# Mutating a minibinder against RacP

The target is the RacP protein from Actinomycetes: MGRVPANVAGDLVRVALMEARPAGLSTRQLVTATELSQYQVQSGLRFVREVLAAENLTPLTWTRRDGYQLSTEPADWIAYERACVRTELTRIARLLSSTVIPHAQRLPDDEWVQLVLGQLTGVKSALGLLVRGA

The starting minibinder is: NFSDEGVEQVERLGEYLKENAKSDEAKAKGAEIYSKFVEHNLEAFDAAMIDEDSEEAIEGYKQASALRKELIDFGAEQLSPAELKAVLESR

Predicted starting complex, target first:
Amino acid sequence: MGRVPANVAGDLVRVALMEARPAGLSTRQLVTATELSQYQVQSGLRFVREVLAAENLTPLTWTRRDGYQLSTEPADWIAYERACVRTELTRIARLLSSTVIPHAQRLPDDEWVQLVLGQLTGVKSALGLLVRGA
Amino acid sequence: NFSDEGVEQVERLGEYLKENAKSDEAKAKGAEIYSKFVEHNLEAFDAAMIDEDSEEAIEGYKQASALRKELIDFGAEQLSPAELKAVLESR
């Protein structure tokens, strides 16, 4: 099978997701619905996420339960955004605990590590408020 | 993360082996390896929608990578070097 350009695969995936509304589609369901290969569906999903979402002001979301969606409901967007912010919070917390805090304990007078510690602690606190709903 | 070329390459080899492996048993083994690759790659891709660095995404791509290598090694057992090269490098 020859290559399908990412923009073509993206348009086919977008149409399938719009037609499925309000339901979402798994990757396997997208393969069936678009008649694209697994690779082409993945390429299309990437194009929807990275190009078409911004052009159409409609985020691509994913949950384990519902699969991929191009929802028109802000509540679905918010749920996805909070899940992604939670991931970033965890990543920041891990960097702090595994690297920055031990570094600051070893070299407490280091201006660089004290700046990073302060700034990342602040970012962690801000992301925590977004996850908890403040 | 798998490149688009890497996933396409595995797909071509998997489909080719369904018709061209040396025996019905070899065709079944190739299909099994390919099916496991697809499962792990799809699961990793979905997990990466939330966090591409999650344990689920990383482990899934590791398993898919191992299965890709296993399928290519199996392809080398079942196909001539020229045939394998043609399948892996086709457009």

All structures and binding outcomes here come from computed models of the complex, with nothing measured experimentally.

## F45R

Should we keep or toss F45R? Toss it: predicted binding is far worse. In the binder's second helix, F45 rests against target Q42, L45 and Y68. With arginine there, the binder cannot be placed reliably. A charged, flexible side chain probably suits this partly hydrophobic patch much less than an aromatic ring does.

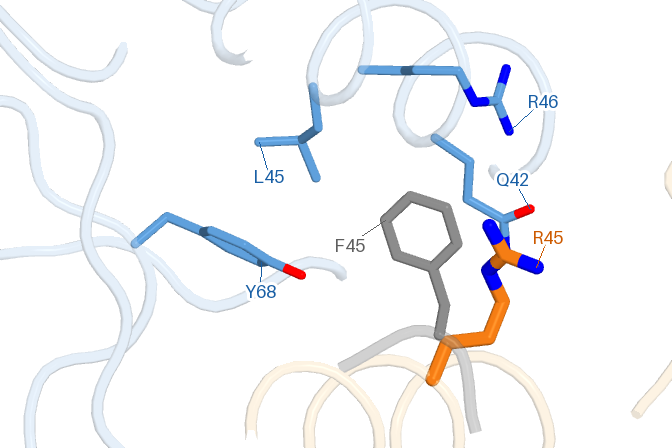
F45R with target Q42, L45, R46 and Y68, showing the old side chain in gray, the new in orange and target residues in blue. In every panel, a dashed line is a polar contact in that particular model; the description keeps to bonds found in a majority of the models.

## V38Q

Does V38Q make the binder stickier? Yes, in the prediction, and it is carried forward. This helix 2 valine lies against the target's own Q38, whereas glutamine forms a backbone hydrogen bond with that residue. A longer, polar side chain seems a better match for this polar neighbor.

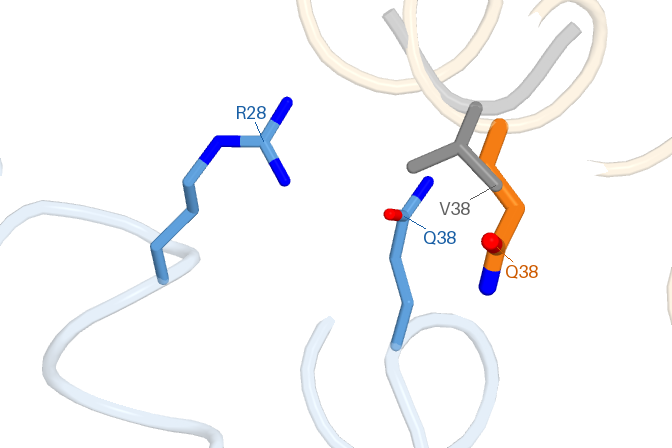
Binder mutation V38Q beside target R28 and Q38.

## E56R

How should we characterise the effect of E56R? Predicted binding is severely impaired, so glutamate stays. In helix 3, binder E56 forms a salt bridge with target R64. The mutation puts two positive charges close together, likely turning attraction into repulsion.

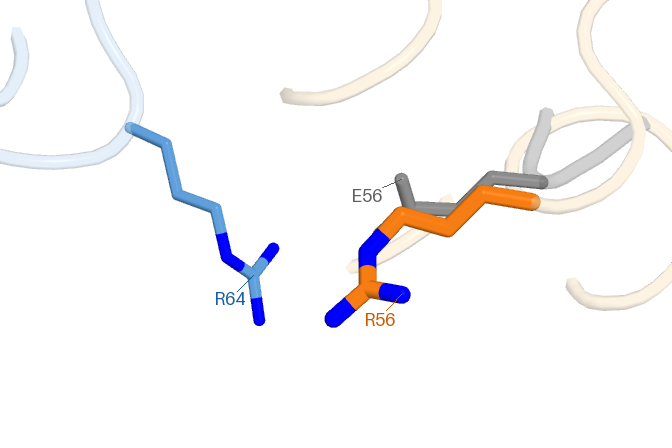
E56R beside target R64.

## E43I

Would you call the E43I variant a stronger or weaker binder? Stronger, as modelled, and it becomes the best design so far. Neither side chain at this helix 2 position touches the target consistently. Elsewhere, binder M49 gains a backbone hydrogen bond to target R49, while binder F45 loses contact with target Y68. The benefit may be indirect, through a small shift in how the helix sits.

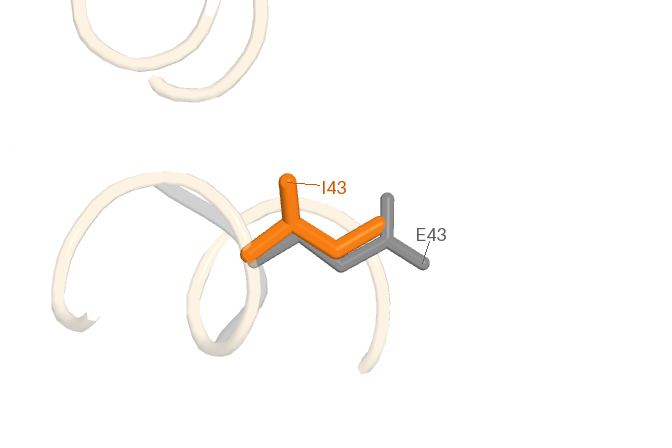
E43I, with no target residue near enough to draw.

## S90A

Would S90A outcompete the best design so far? Plausibly not; their predicted binding is evenly matched, and serine stays. In this loop near the binder's C terminus, neither residue has a steady partner on the target.

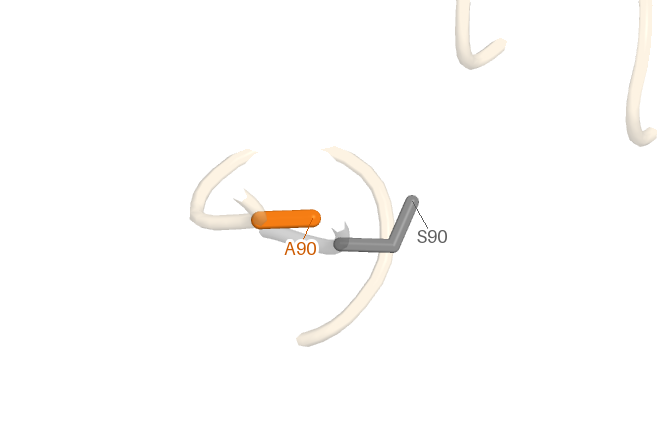
S90A, with no target residue within drawing range.

## E11F

Is E11F one to keep or toss? Either would do, as predicted binding is about the same, and glutamate stays. In helix 1, binder E11 hydrogen-bonds to target S37 and the backbone of target Y39, and also leans on Y39. Phenylalanine exchanges those bonds for packing against target Q38 and Y39, perhaps an even trade. Meanwhile, binder D4 loses its contact with Y39, and binder R91 comes near the similarly charged target R3.

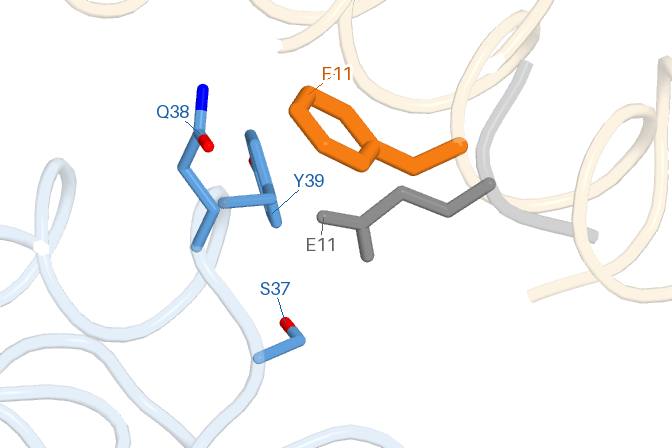
E11F with target S37, Q38 and Y39.

## V7A

Does V7A make the binder cling more tightly? It is predicted to, and the mutation is kept. Both residues at this helix 1 position touch target Y39, and binder E11 actually loses its hydrogen bond to that tyrosine's backbone. The contacts do not explain the gain, though a smaller side chain may accommodate the ring more comfortably.

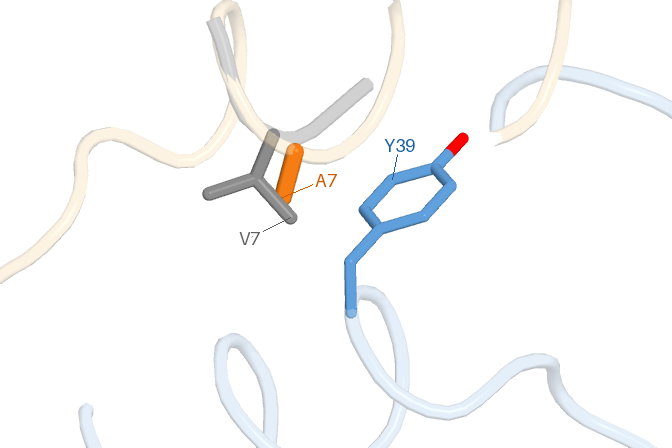
V7A beside target Y39.

## S90A with A7 in place

What does S90A do now that the binder carries A7? Computed binding is again essentially unchanged, and serine is retained. The loop position still makes no lasting target contact with either residue, so its hydroxyl appears to contribute little.

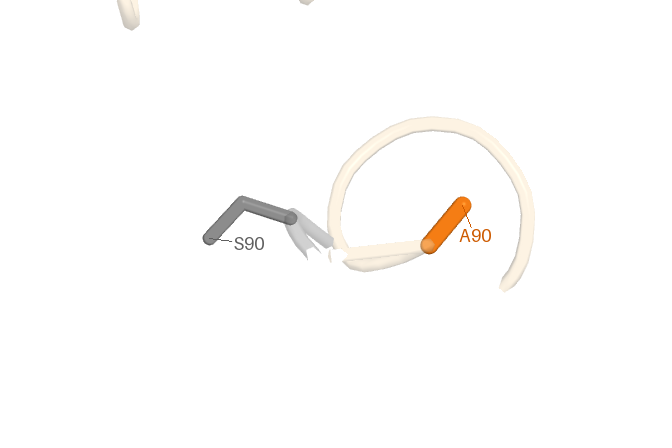
S90A, with the old binder laid onto the new pose and no target residue close enough to show.

## Q38K

Is the binder stronger or weaker with Q38K? Neither; the prediction is comparable, and glutamine stays. Lysine preserves both the backbone hydrogen bond and the packing with target Q38. This suggests that a long, flexible side chain serves here with or without a positive charge.

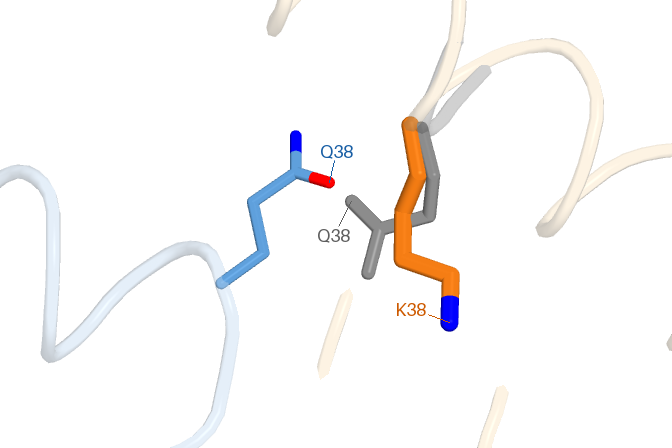
Binder mutation Q38K beside target Q38.

## N41I

Would N41I beat the best design so far to the target? No, it is expected to lose. Binder N41, in helix 2, hydrogen-bonds to target Q42. Isoleucine's side chain cannot do that and only grazes target Q38 and Q42, apparently giving up a polar bond for very little packing.

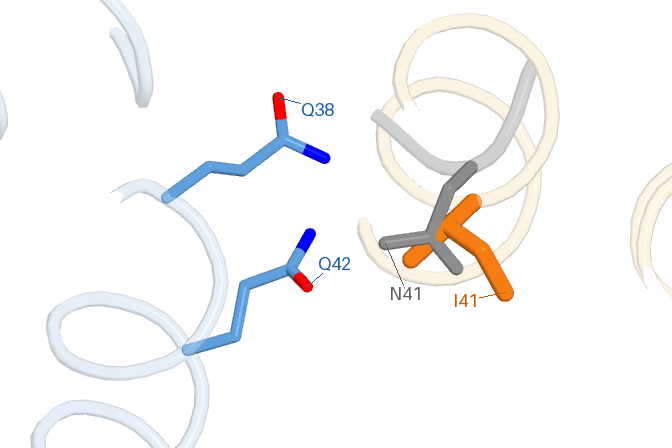
N41I with target Q38 and Q42.

## R91K

Do we keep or toss the binder mutation R91K? It hardly matters to predicted binding, so arginine remains. This terminal residue makes a backbone hydrogen bond with target R3, which lysine merely brushes. A bond at a presumably mobile chain end may be worth little.

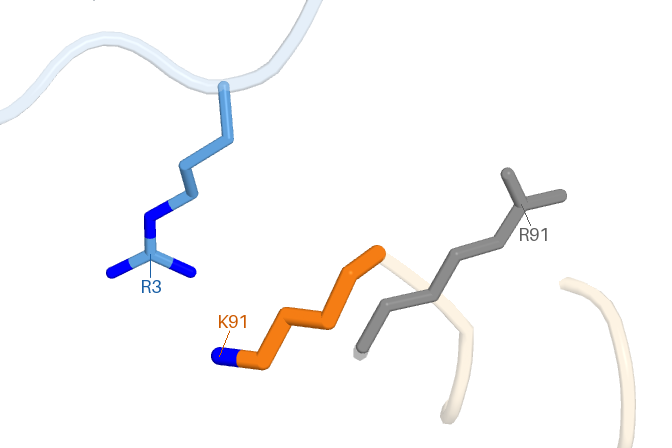
Binder mutation R91K beside target R3.

## Q38K and L42A

Do Q38K and L42A together make the binder stickier? No, it is modelled as less sticky, and both are set aside. Binder K38 retains glutamine's contacts with target Q38. Binder L42, however, nestles against target T27, R28 and Q38, while alanine scarcely reaches T27, Q38 and Q42. Since Q38K alone is neutral, the loss of leucine's bulk is the likely cause.

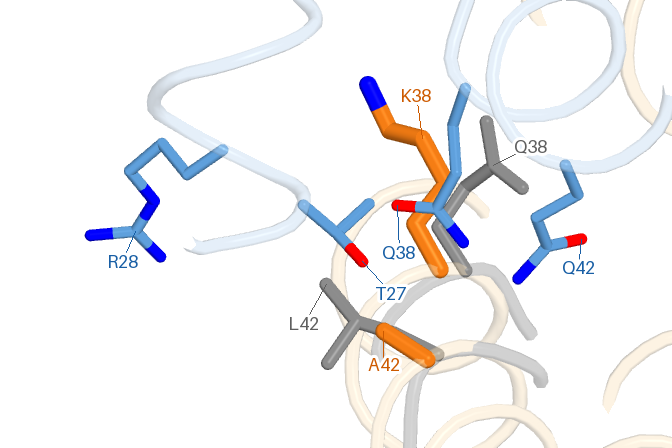
L42A and Q38K with target T27, R28, Q38 and Q42.

## L42D and D46F

How does binding fare with L42D and D46F? It is greatly impaired in the prediction, which finds no dependable bound arrangement. Along helix 2, binder L42 normally contacts target T27, R28 and Q38, while binder D46 hydrogen-bonds to target T27 and Y68 and lies against W62 and Y68. One mutation puts charge in a packing position and the other removes hydrogen-bond acceptors, but this pair cannot tell us how to divide the blame.

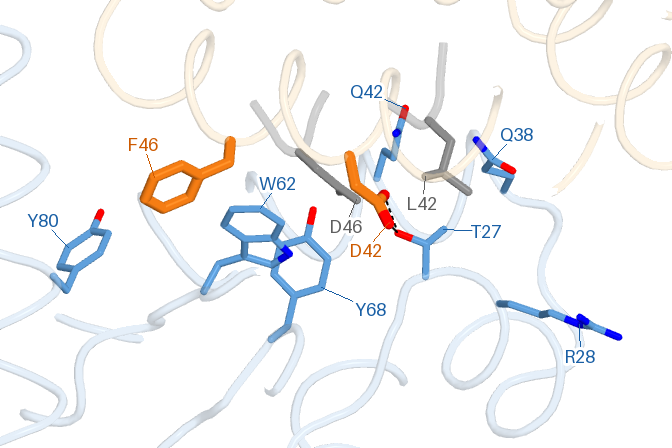
D46F and L42D with target T27, R28, Q38, Q42, W62, Y68 and Y80.

## D46F

Would D46F alone give a stronger or weaker binder? A far weaker one, by prediction. Aspartate's hydrogen bonds to target T27 and Y68 become impossible, and no convincing complex emerges, even with binder L42 intact. Target W62 and Y68 might seem to invite another ring, but the site apparently needs a compact polar group.

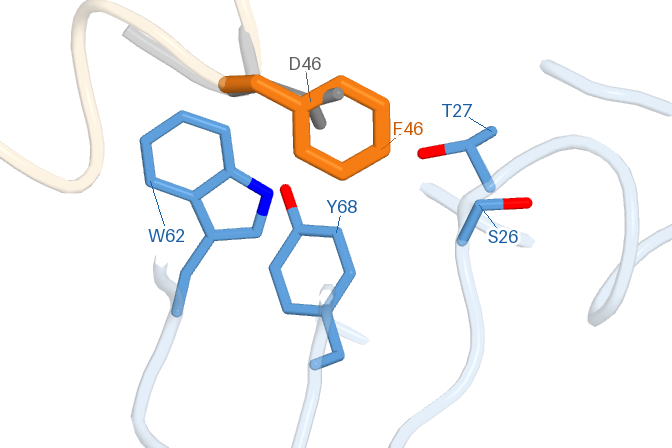
The D46F variant laid onto the earlier design's pose, with target S26, T27, W62 and Y68.

## E8F and I50W

Would a variant with E8F and I50W outcompete the best design so far? No, it is predicted to lose badly. Binder E8 touches target Y39, and phenylalanine adds R3. Binder I50 fits against target W62, Y80 and A83, and tryptophan adds T63. Binder D4 also gains a hydrogen bond to target Y39, and binder F45 a contact with target R46. These extra contacts do not explain the loss. Tryptophan may crowd its site, but neither mutation is tested alone.

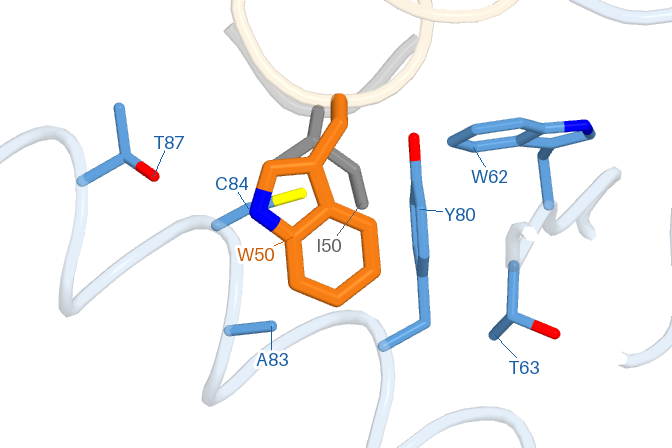
I50W with target W62, T63, Y80, A83, C84 and T87.

## Q38H

Should Q38H be kept or tossed? Tossed, because computed binding worsens. Histidine retains the backbone hydrogen bond and packing with target Q38, so the contacts offer no explanation. Glutamine and lysine both do better here than valine or histidine, which suggests that reach and flexibility matter.

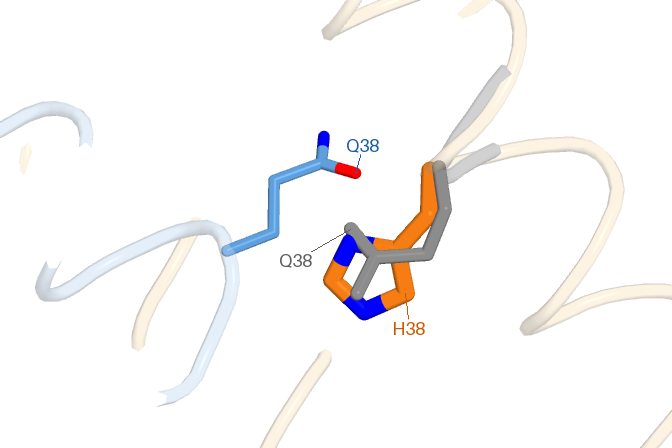
Binder mutation Q38H beside target Q38.

## D46S

Is the binder any stickier with D46S? No, it is predicted to be far less sticky, and its position on the target becomes uncertain. Serine can form hydrogen bonds, but it is shorter than aspartate and uncharged, and probably cannot bridge target T27 and Y68. With both serine and phenylalanine faring badly, aspartate's particular length and charge look important.

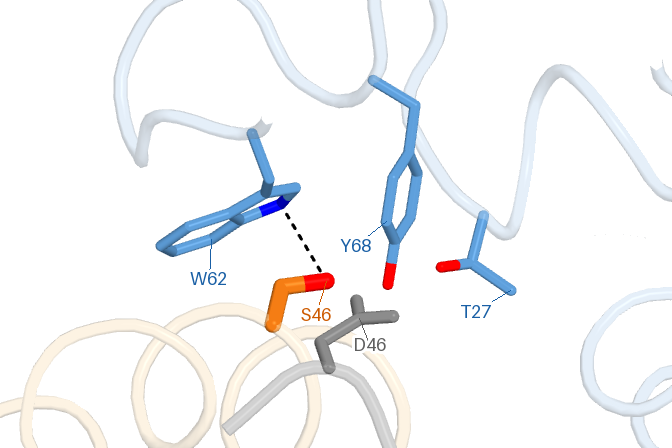
D46S with target T27, W62 and Y68.

## E11I

How would you describe binding after E11I? It is sharply impaired in the model. Binder E11's hydrogen bond to target S37 gives way to packing against target Y39, and binder D4 loses its salt bridge with target R46. Phenylalanine also gives up the S37 bond, without penalty, so that loss alone seems insufficient. Branched isoleucine may compensate less well than a flat ring, although the binder has also acquired A7 since that comparison.

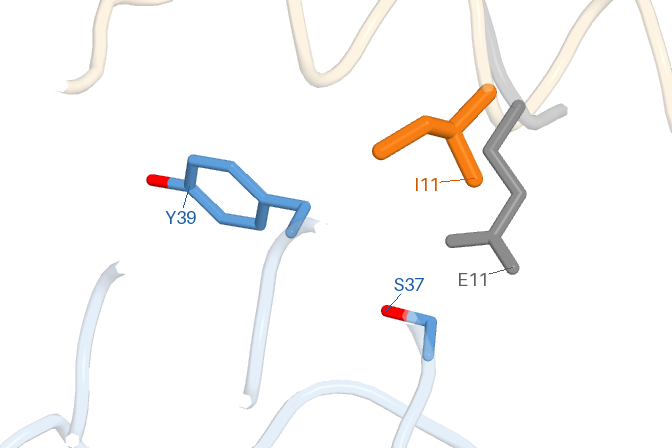
E11I with target S37 and Y39.

## E8W and Y34F

With E8W and Y34F, is the binder stronger or weaker? Stronger, according to the prediction, and both are kept. Where binder E8 touches only target Y39, tryptophan spreads across G2, R3 and Y39. Binder E5 gains a salt bridge with target R3, and binder E11 gains hydrogen bonds to the backbone of target Q38 and Y39. Position 34, in helix 2, has no persistent target contact before or after. The broad tryptophan ring is a tempting explanation, but the credit belongs to the pair.

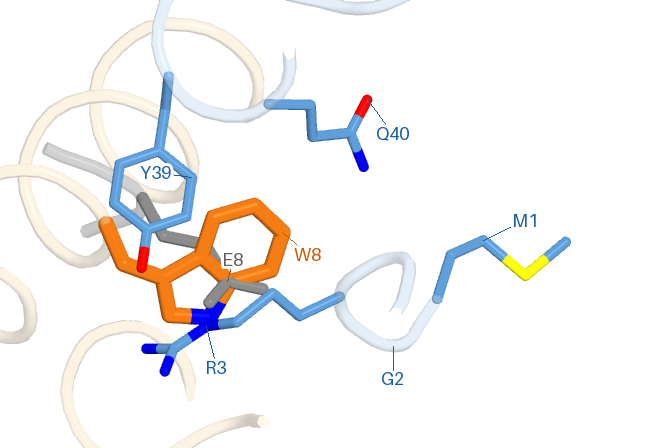
E8W with target M1, G2, R3, Y39 and Q40.

## The resulting design and what RacP wants

The best design overall carries V7A, E8W, Y34F, V38Q and E43I, and is predicted to bind far better than the start, with a confidently modelled interface.

Its sequence is: NFSDEGAWQVERLGEYLKENAKSDEAKAKGAEIFSKFQEHNLIAFDAAMIDEDSEEAIEGYKQASALRKELIDFGAEQLSPAELKAVLESR

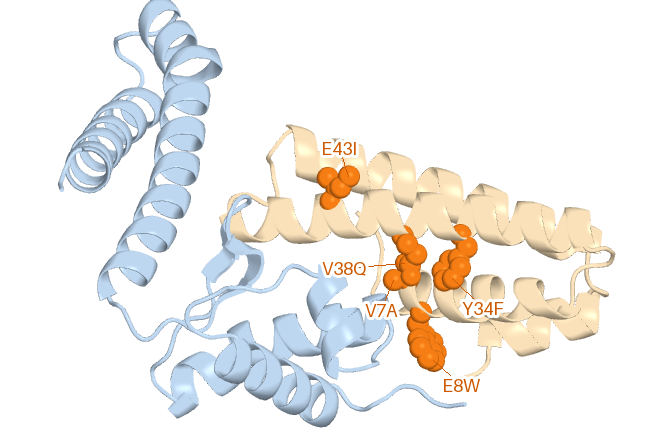
The whole final complex, with the target pale blue, the binder pale orange and side chains that differ from the start as orange spheres.

The predictions favor an interface built on binder helix 2. It needs aspartate at 46 to bond with target T27 and Y68, and asparagine at 41 for target Q42. Hydrophobic bulk belongs at binder F45, against target Q42, L45 and R46, and at binder L42, against target T27, R28 and Q38. Binder M49 and I50 extend this surface around target W62 and Y80. Binder position 38 prefers flexible glutamine or lysine, and 43 does better with isoleucine than glutamate.

In helix 1, the favored arrangement around target Y39 is a small alanine at 7, tryptophan at 8 (tested only with F34), and glutamate at 11, where phenylalanine is tolerated in an earlier design. Acidic binder residues meet the target's arginines: D4 pairs with R46, E5 with R3, D51 and D53 with R91, and E56 with R64, though only E56 is tested directly.

The predictions argue against arginine at binder positions 45 or 56, replacing D46, shrinking L42, isoleucine at 11 or 41, histidine at 38, and combining F8 with W50. They favor side chains matched to their site in size, charge and hydrogen bonding over those that simply touch more of the target.